The target is a MobA/MobL domain-containing protein from Anaerolineae, and the sequence used here may be just one domain of it. Its binding site spans strands and helices from the first part of the chain, together with helices and loops near the C-terminus.

Target sequence: MKKHALVCNLLFKLDNGKSRRYMVDMLKYLQFREDRNQPAPQVSRNRWVDRGLGRHYKAITKSLTEMAKDHTNRDEVLLRMMVVSPHPNLMKHLPASRRRRVLHQLTESMMENFFTSQNLSVPEYSYVIHDPQTDDDNQRLHSHVIFPATTPDMDGRRHYDIRRKQMPQFHKERDRTITQVLSRYLGTERVVEIDNDLLTDAEKEAREKAKTIPNDINDLNQWFDMS

We start from an 84-residue minibinder with four helices: SEYLERIKARIEELLSFFPEGTPEYNDVFERMMLLLESKAQSPTFSKEERREIFDFAFSLIEQAPYVSDKANEALEKIMEAFNS

Predicted starting complex, target first:
């Protein structure tokens, strides 16, 4: 199976006591993550792009908590988290000065494409861009998107709980979004050519090695610790 | 720490042997997240080392095309260990 030009995944957290503490801790981590081993100054800690939830982890927490106020004795989804992570080998074909703007477009287009392809309004969301410390050739620029479990319909009612059955559509829109956005800068045929170059012969050898790795977790732990 | 760097390097090497998006990759990825949860709960790691484990686990999530419910729960438990 091919390596993806855009890694884009979707996590859910069901609403319970641990999940609410986790939400606060995760939002705070995303806001203050120090990929370059440097605490953000007080002014620069507000790195969220606000598309309806807020621009500070406390405001985002308040928004998500208010949206969850009508949760009953059922486990309902408290929040969704999406990662948008284009492959570095694809992004290095863009000028370094352009890459953050392209990531903004990828992030917002993914939200737009996923929801509108299902005839849904785009929910309120906020996202932050992280830049792990690497050299320019290996820069792994990515975004973390936070949004609620529901999206408003045309009547303003809230519905829609993204689960496993929507994952094929999610993956389809991921592939469409990377092509759509990067074709604006590189042309469609160039994007396809670069995407094909992500495959390596090392992946064939990796499949053969998979058979030699222990499946049992205790055997795997022992093998891992002894090697 | 040197031990943590060896753990990270071994996990990355192991995952690189599997084609992304296959059931085998997703299964091994889930196991690596459970392994990291187990190590994050070990009393031998400092708070700073537990943060390194969480940072690495989260970096794996950022690279994963699919994250199972068990892997997602493991990430939460690693964060709990880091914030304890």
């Amino acid at each position: 199976m091919k390596k993806h030009a855009l890694v884009c995944n979707l996590l859910f957290k069901l609403d319970n006591g641990k999940s609410r503490r986790y939400m606060v801790d995760m939002l705070k981590y995303l806001q203050f993550r120090e990929d370059r081993n440097q605490p953000a100054p007080q002014v620069s800690r507000n790195r969220w792009v606000d598309r309806g939830l807020g621009r500070h982890y406390k405001a985002i927490t308040k928004s998500l908590t208010e949206m969850a106020k009508d949760h009953t004795n059922r486990d309902e989804v408290l929040l969704r988290m999406m990662v948008v992570s284009p492959h570095p080998n694809l992004m290095k074909h863009l000028p370094a000065s352009r890459r953050r703007r392209v990531l903004h477009q990828l992030t917002e287009s993914m939200m737009e494409n996923f929801f509108t392809s299902q005839n849904l309004s785009v929910p309120e969301y906020s996202y932050v861009i992280h830049d792990p410390q690497t050299d320019d050739d290996n820069q792994r620029l990515h975004s973390h998107v936070i949004f609620p479990a529901t999206t408003p319909d045309m009547d303003g009612r809230r519905h829609y709980d993204i689960r496993r059955k929507q994952m094929p559509q999610f993956h389809k829109e991921r592939d469409r979004t990377i092509t759509q956005v990067l074709s604006r800068y590189l042309g469609t045929e160039r994007v396809v050519e670069i995407d094909n170059d992500l495959l390596t012969d090392a992946e064939k050898e990796a499949r053969e090695k998979a058979k030699t790795i222990p499946n049992d977790i205790n055997d795997l732990n022992q093998w891992f610790d002894m090697s | 720490s040197e031990y943590l760097e060896r753990i990270k390097a071994r996990i990355e090497e192991l995952l690189s042997f599997f084609p992304e998006g296959t059931p085998e990759y997703n299964d091994v990825f889930e196991r690596m997240m459970l392994l990291l949860e187990s190590k994050a709960q070990s009393p031998t790691f400092s708070k700073e080392e537990r943060r390194e484990i969480f940072d690495f686990a989260f970096s794996l999530i950022e690279q994963a095309p699919y994250v199972s419910d068990k892997a997602n729960e493991a990430l939460e438990k690693i964060m709990e260990a880091f914030n304890s």

All structures and changes in binding here are computed, and none was measured in the lab. Each round makes swaps in the current lead, the best design so far. Swapped residues belong to the binder, and the residues they touch belong to the target.

## Round 1: D55E/I61T

In helix 3, Asp55 hydrogen-bonds to target Tyr29, and the backbone of Ile61 to Asn9. Would D55E/I61T bind better or worse than the starting design?

Prediction: Far worse. No reliable pose emerges. The longer acid may misplace the bond to Tyr29, or polar threonine may suit position 61 poorly.

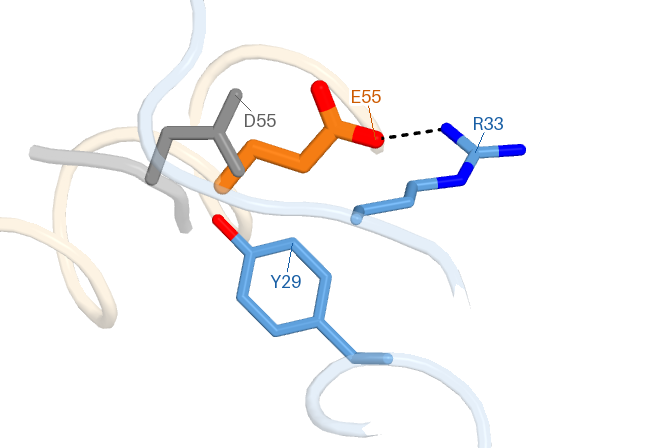
D55E beside target Tyr29 and Arg33, with the old side chain gray, the new one orange and target residues blue. In every panel, a dashed line is a polar contact in that particular model; the description keeps to bonds found in a majority of the models.

## Round 2: F17S/E20Q

Phe17 in helix 1 rests on target Ala206 and Lys209, and loop residue Glu20 on Lys3. Should F17S/E20Q be avoided?

Prediction: No, it boosts binding and becomes the current lead. Ser17 hydrogen-bonds to Lys209, Gln20 only grazes Lys3, and binder Arg10 gains a hydrogen bond to Ser227. A small polar group may suit the charged tip of Lys209, though neither swap is tested alone.

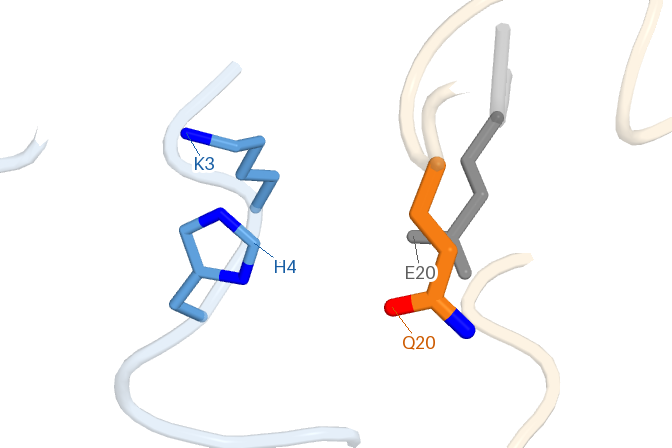
E20Q beside target Lys3 and His4.

## Round 3: F58I/S59V

In helix 3, Phe58 nestles against target Met26, Tyr29, Leu30 and His144, while Ser59 touches Arg36. True or false: F58I/S59V changes binding very little.

Prediction: False; binding deteriorates. Ile58 keeps Met26 and Tyr29 but loses Leu30 and His144, and Val59 merely brushes Arg33 and Asn138. Isoleucine probably fills less of the space the ring occupied.

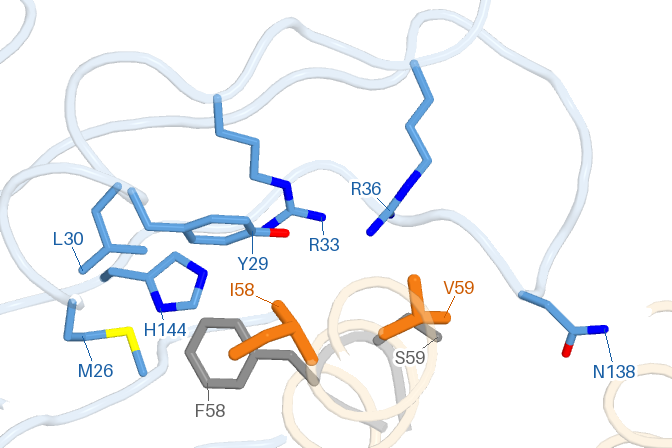
F58I/S59V among target Met26, Tyr29, Leu30, Arg33, Arg36, Asn138 and His144.

## Round 4: F18Y/V67A

Loop residue Phe18 lies against target Ala206, Lys209, Ala210 and Ile213. Val67, in another loop, touches Asn9. Suppose F18Y/V67A were present: would this be a poorer binder?

Prediction: Yes, a much poorer one, with no dependable pose. The added hydroxyl may fit badly on that largely nonpolar patch, or alanine may be too small at 67.

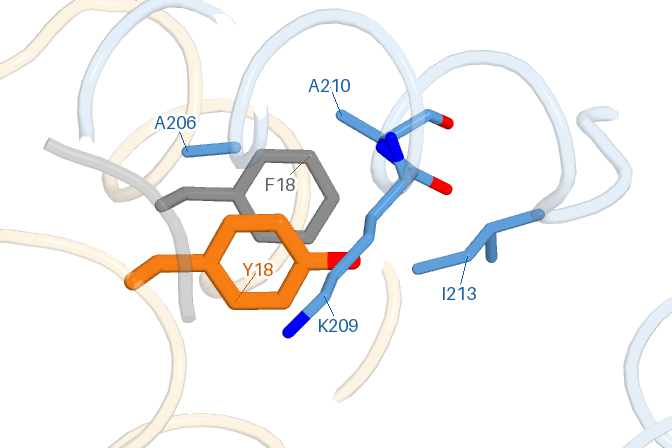
F18Y beside target Ala206, Lys209, Ala210 and Ile213.

## Round 5: F54W/E80D

Phe54 in helix 3 leans on target Tyr29, while Glu80 in helix 4 hardly reaches Lys18. Would F54W/E80D bind better or worse than the current lead?

Prediction: Far worse. The binder cannot be placed with confidence. Since Glu80 makes so little contact, a poor fit of the larger ring at 54 is the likelier cause.

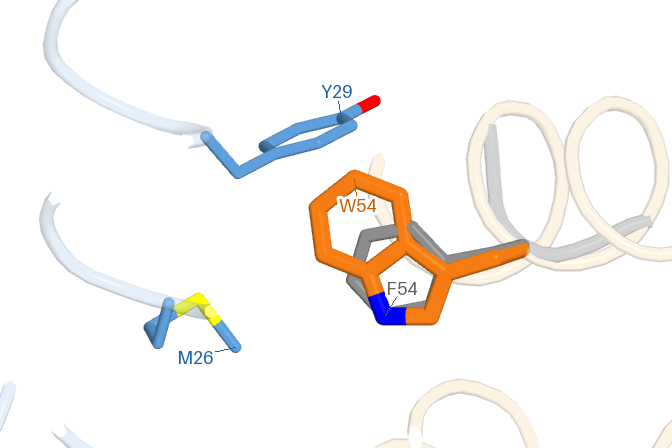
F54W near target Met26 and Tyr29, with the variant overlaid on the earlier pose.

## Round 6: L35F/F54Y

Leu35 in helix 2 packs against target Leu220, Asn221 and Phe224, and Phe54 against Tyr29. Should L35F/F54Y be avoided?

Prediction: Yes, binding drops sharply. Both new rings keep the old partners, so local contacts do not explain it. Elsewhere, binder Met79 loses Met26 and Arg10 loses its hydrogen bond to Ser227, perhaps because added bulk disturbs the fit.

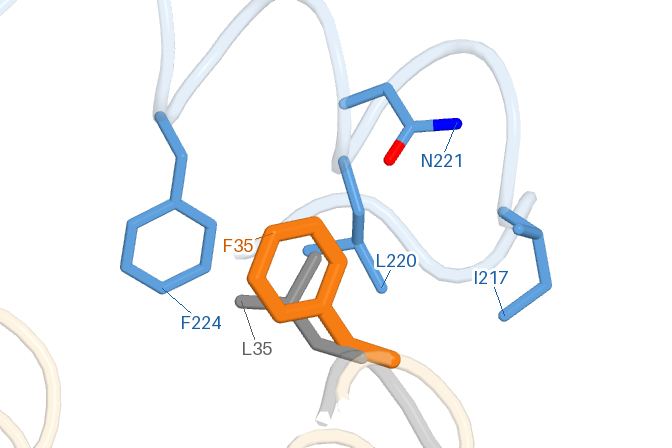
L35F beside target Ile217, Leu220, Asn221 and Phe224.

## Round 7: E24N/N83W

Glu24 in helix 2 touches target Ala206 and Ala210 and forms a salt bridge with Arg207. Asn83 in helix 4 hydrogen-bonds to Asp25. True or false: E24N/N83W changes binding very little.

Prediction: False; binding weakens. Asn24 trades the salt bridge for a hydrogen bond to Glu203, and Trp83 simply rests on Asp25. Either lost polar pairing could be responsible.

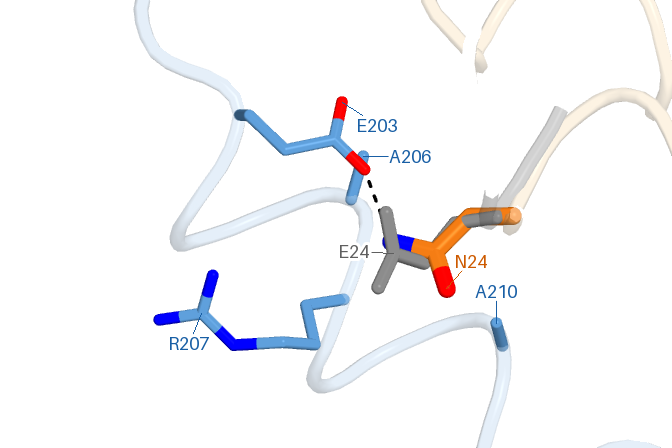
E24N beside target Glu203, Ala206, Arg207 and Ala210.

## Round 8: F54Y/F58K

Phe54 and Phe58 flank target Tyr29 from helix 3, with Phe58 also reaching Met26, Leu30 and His144. Suppose F54Y/F58K were present: would binding suffer?

Prediction: Yes, severely. The binder shifts, neither new residue holds a steady contact, and the hydrogen bonds from Asp55 to Tyr29 and Ile61 to Asn9 disappear. Burying a charge on this hydrophobic patch is probably costly, although F54Y also appears in the poor result of round 6.

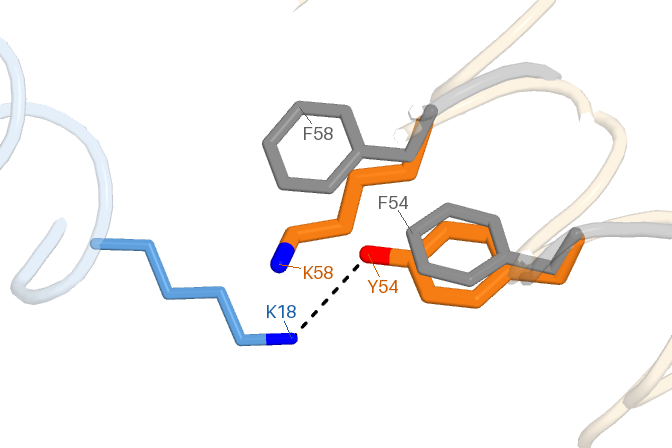
F54Y/F58K and target Lys18, with the earlier binder overlaid on the variant's pose.

## Round 9: E76N/M79F

In helix 4, Glu76 forms a salt bridge with target Lys13 and touches Tyr22. Met79 sits among Tyr22, Asp25, Met26 and Tyr29. Would E76N/M79F bind better or worse?

Prediction: Neither; about the same, so the current lead stays. Asn76 hydrogen-bonds to Tyr22 and the Phe12 backbone, and Phe79 keeps methionine's partners. Binder Glu80 takes over the salt bridge to Lys13, which may offset the losses, including Asn83's bond to Asp25.

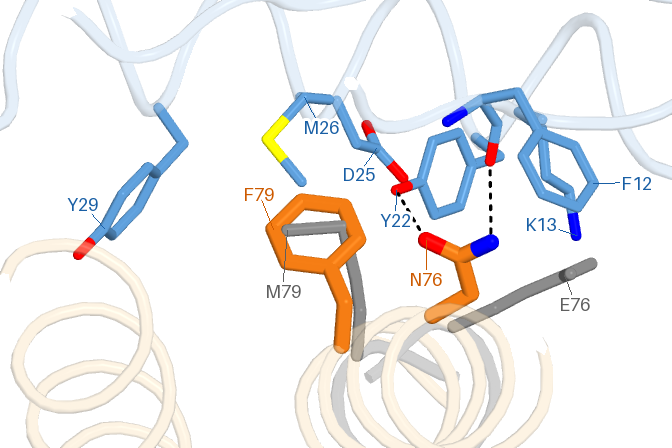
E76N/M79F among target Phe12, Lys13, Tyr22, Asp25, Met26 and Tyr29.

## Round 10: Y3R/M79F

Tyr3 in helix 1 hydrogen-bonds to target Asp225, and Met79 again lies against Tyr22, Asp25, Met26 and Tyr29. Should Y3R/M79F be avoided?

Prediction: Yes, binding drops. Arg3 finds no lasting partner, despite a charge that complements Asp225, and Phe79 loses Tyr29. Since M79F is tolerated alongside E76N, suspicion falls on Y3R, without proof.

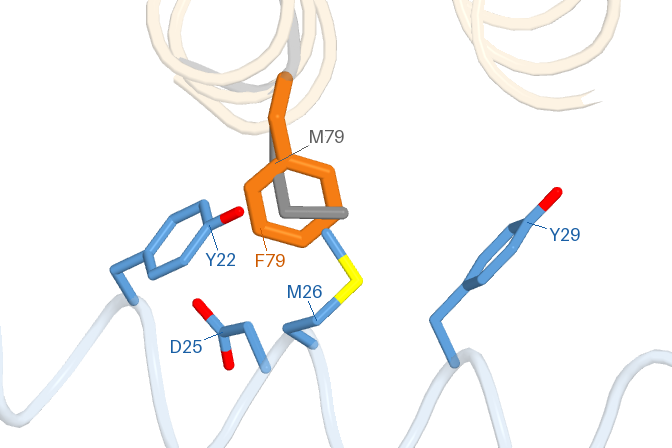
M79F beside target Tyr22, Asp25, Met26 and Tyr29.

## Round 11: A64M/E76K

The backbone of loop residue Ala64 hydrogen-bonds to target Asn9, while Glu76 pairs with Lys13 and touches Tyr22. True or false: A64M/E76K changes binding very little.

Prediction: False; binding deteriorates greatly, and no trustworthy pose remains. Neutral asparagine is tolerated at 76, but lysine may repel Lys13. Methionine could also crowd the loop against Asn9.

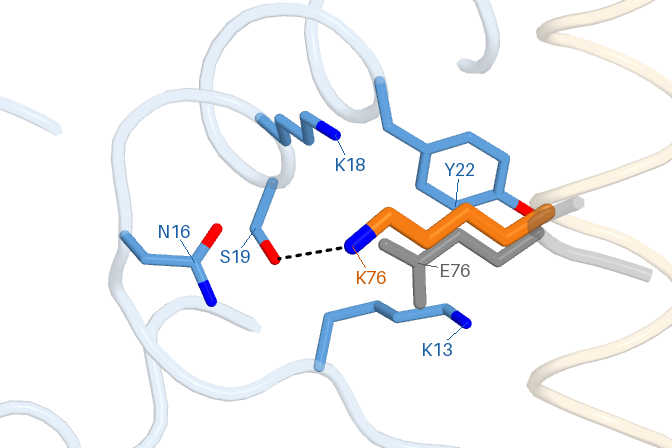
E76K beside target Lys13, Asn16, Lys18, Ser19 and Tyr22.

## Round 12: E24Y/E62L

Glu24 forms a salt bridge with target Arg207. Glu62 in helix 3 forms one with Arg36 and hydrogen-bonds to His142 and His144. Suppose E24Y/E62L were present: would this be a poorer binder?

Prediction: Yes, far poorer, with no convincing pose. Removing both acids plausibly leaves the arginines and histidines without good partners.

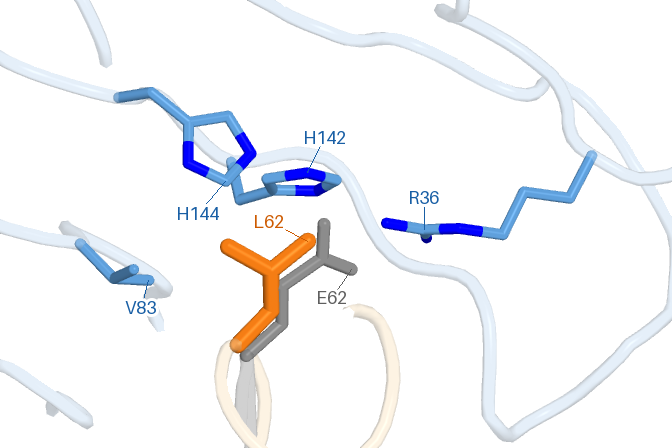
E62L near target Arg36, Val83, His142 and His144, with the variant overlaid on the earlier pose.

## Round 13: R31Q/P65V

Arg31 in helix 2 hydrogen-bonds to target Asn215 and the backbones of Ala210 and Ile213. Loop residue Pro65 skims Val7, Cys8, Asn9 and His171. Would R31Q/P65V bind better or worse?

Prediction: Better, and this becomes the current lead. Gln31 bonds to Asn215 and the backbones of Ile213 and Pro214, and packs against Ile213 and Leu220. Val65 settles on His4. Either new packing contact may help, and an amide evidently makes such hydrogen bonds without needing a charge.

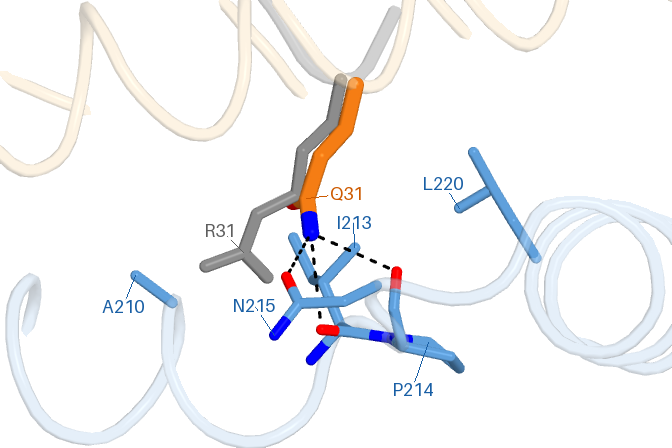
R31Q beside target Ala210, Ile213, Pro214, Asn215 and Leu220.

## Round 14: L34E/I61V

Leu34 in helix 2 only grazes target Ile217, and the Ile61 backbone bonds to Asn9. Should L34E/I61V be avoided?

Prediction: No, it strengthens binding and is carried forward. Glu34 has no steady target contact, and Val61 keeps the backbone bond, so the gain has no clear local cause. A small resettling may help: binder Arg10 now meets Trp223 and Leu14 meets Leu220, although Ser17 loses its hydrogen bond to Lys209.

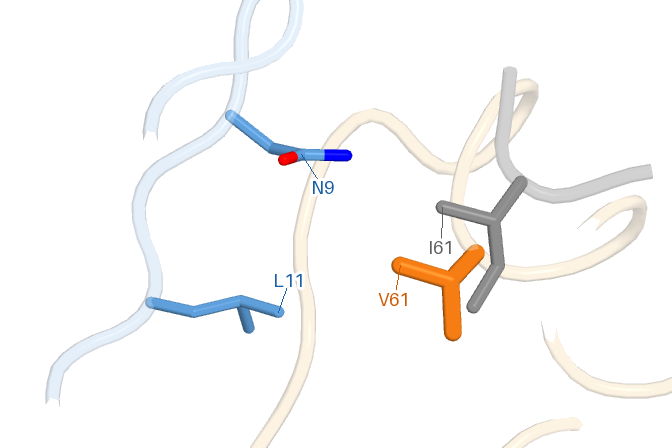
I61V beside target Asn9 and Leu11.

## Round 15: L14M/E62S

Leu14 in helix 1 packs against target Ile213, Leu220 and Trp223. Glu62 bonds to His142 and His144. True or false: L14M/E62S changes binding very little.

Prediction: False; binding falls steeply, and the pose becomes uncertain. Serine is probably too short to bridge the histidines, and flexible methionine may fit less snugly than leucine.

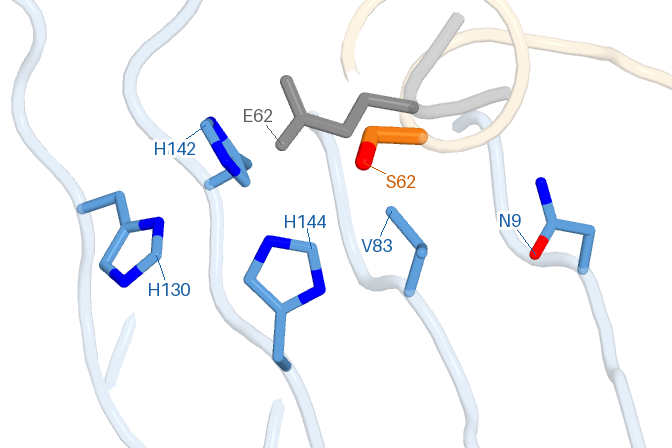
E62S near target Asn9, Val83, His130, His142 and His144, with the variant overlaid on the earlier pose.

## Round 16: M32R/E62K

Met32 in helix 2 rests on target Phe224, and Glu62 still bonds to His142 and His144. Suppose M32R/E62K were present: would binding suffer?

Prediction: Yes, it weakens. Arg32 still touches Phe224, and Lys62 lies against the histidines without hydrogen-bonding to them. Lysine seems to have the reach but lack the acceptor oxygens, though M32R may share the blame.

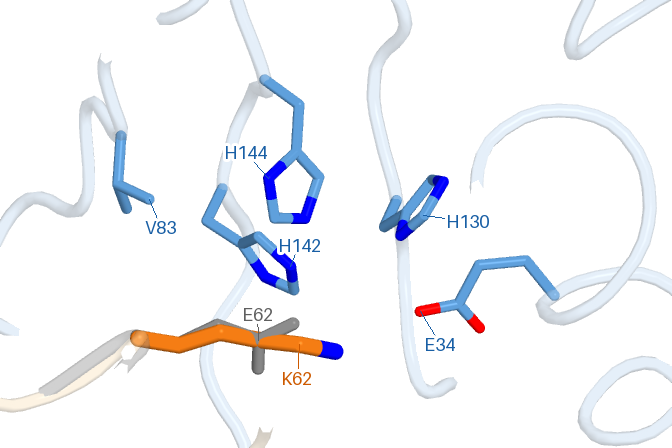
E62K beside target Glu34, Val83, His130, His142 and His144.

## Round 17: Q31N/M79V

Gln31 by now only brushes target Ile217 and Leu220, while Met79 lies among Tyr22, Asp25, Met26 and Tyr29. Would Q31N/M79V bind better or worse?

Prediction: Far worse, with no reliable placement. Both swaps shorten a side chain, but 79 has more contact to lose. Valine may underfill a space that methionine or phenylalanine can span.

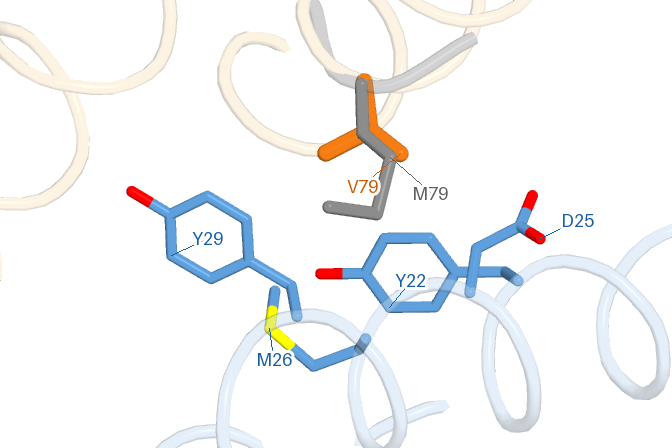
M79V near target Tyr22, Asp25, Met26 and Tyr29, with the variant overlaid on the earlier pose.

## Round 18: P19E/V67I

In the loops, Pro19 touches target Ala206 and Val67 touches Leu11. Should P19E/V67I be avoided?

Prediction: Not necessarily; it is neutral, and the current lead stays. Ile67 keeps Leu11 and adds Asn9, while Glu19 gives up Ala206 and scarcely reaches Arg207. Small gains and losses may cancel.

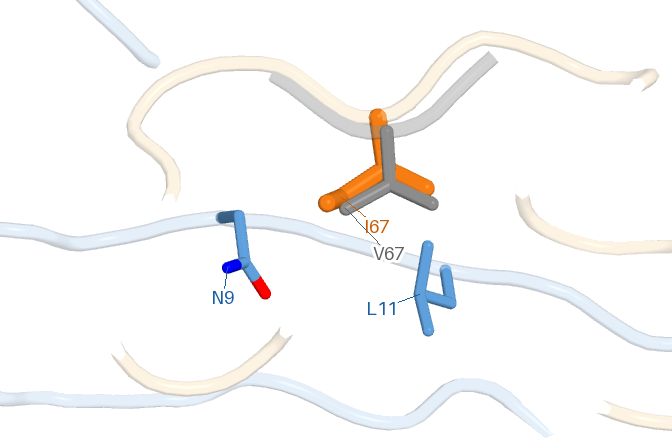
V67I beside target Asn9 and Leu11.

## What the target wants

The best design comes from round 14 and carries F17S/E20Q/R31Q/L34E/I61V/P65V. It is predicted to bind far better than the start, with a confidently modelled interface.

Final sequence: SEYLERIKARIEELLSSFPQGTPEYNDVFEQMMELLESKAQSPTFSKEERREIFDFAFSLVEQAVYVSDKANEALEKIMEAFNS

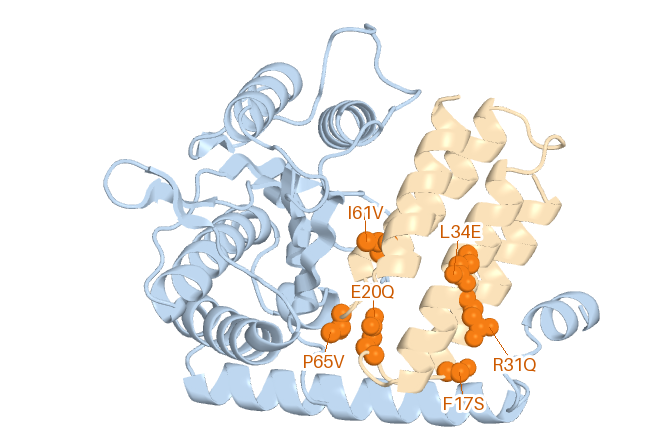
The whole final complex, with the target pale blue, the binder pale orange and side chains that differ from the start as orange spheres.

Because the swaps come in pairs, any preference at a single position is an inference. The predictions favor hydrophobic cover on two patches. Binder Phe54, Phe58 and Met79 gather around target Tyr29, with the last two also covering Met26. Position 79 appears to need a large nonpolar side chain. Binder Ile11, Leu14, Met32 and Leu35, joined by Arg10, cover the patch around target Trp223 and Phe224.

Polar contacts are best kept too: binder Glu62 with target His142 and His144, Asp55 with Tyr29, and the backbones of Val61 and Ala64 with Asn9. Position 76 takes an acid or a neutral amide near target Lys13, and 67 takes valine or isoleucine against Leu11.

The predictions argue against enlarging the ring at 54, losing the ring at 58, replacing Glu62 or Glu24, putting a positive charge at 76, or shrinking 79. The modelled gains come mostly from the margins of the interface, with those central contacts preserved.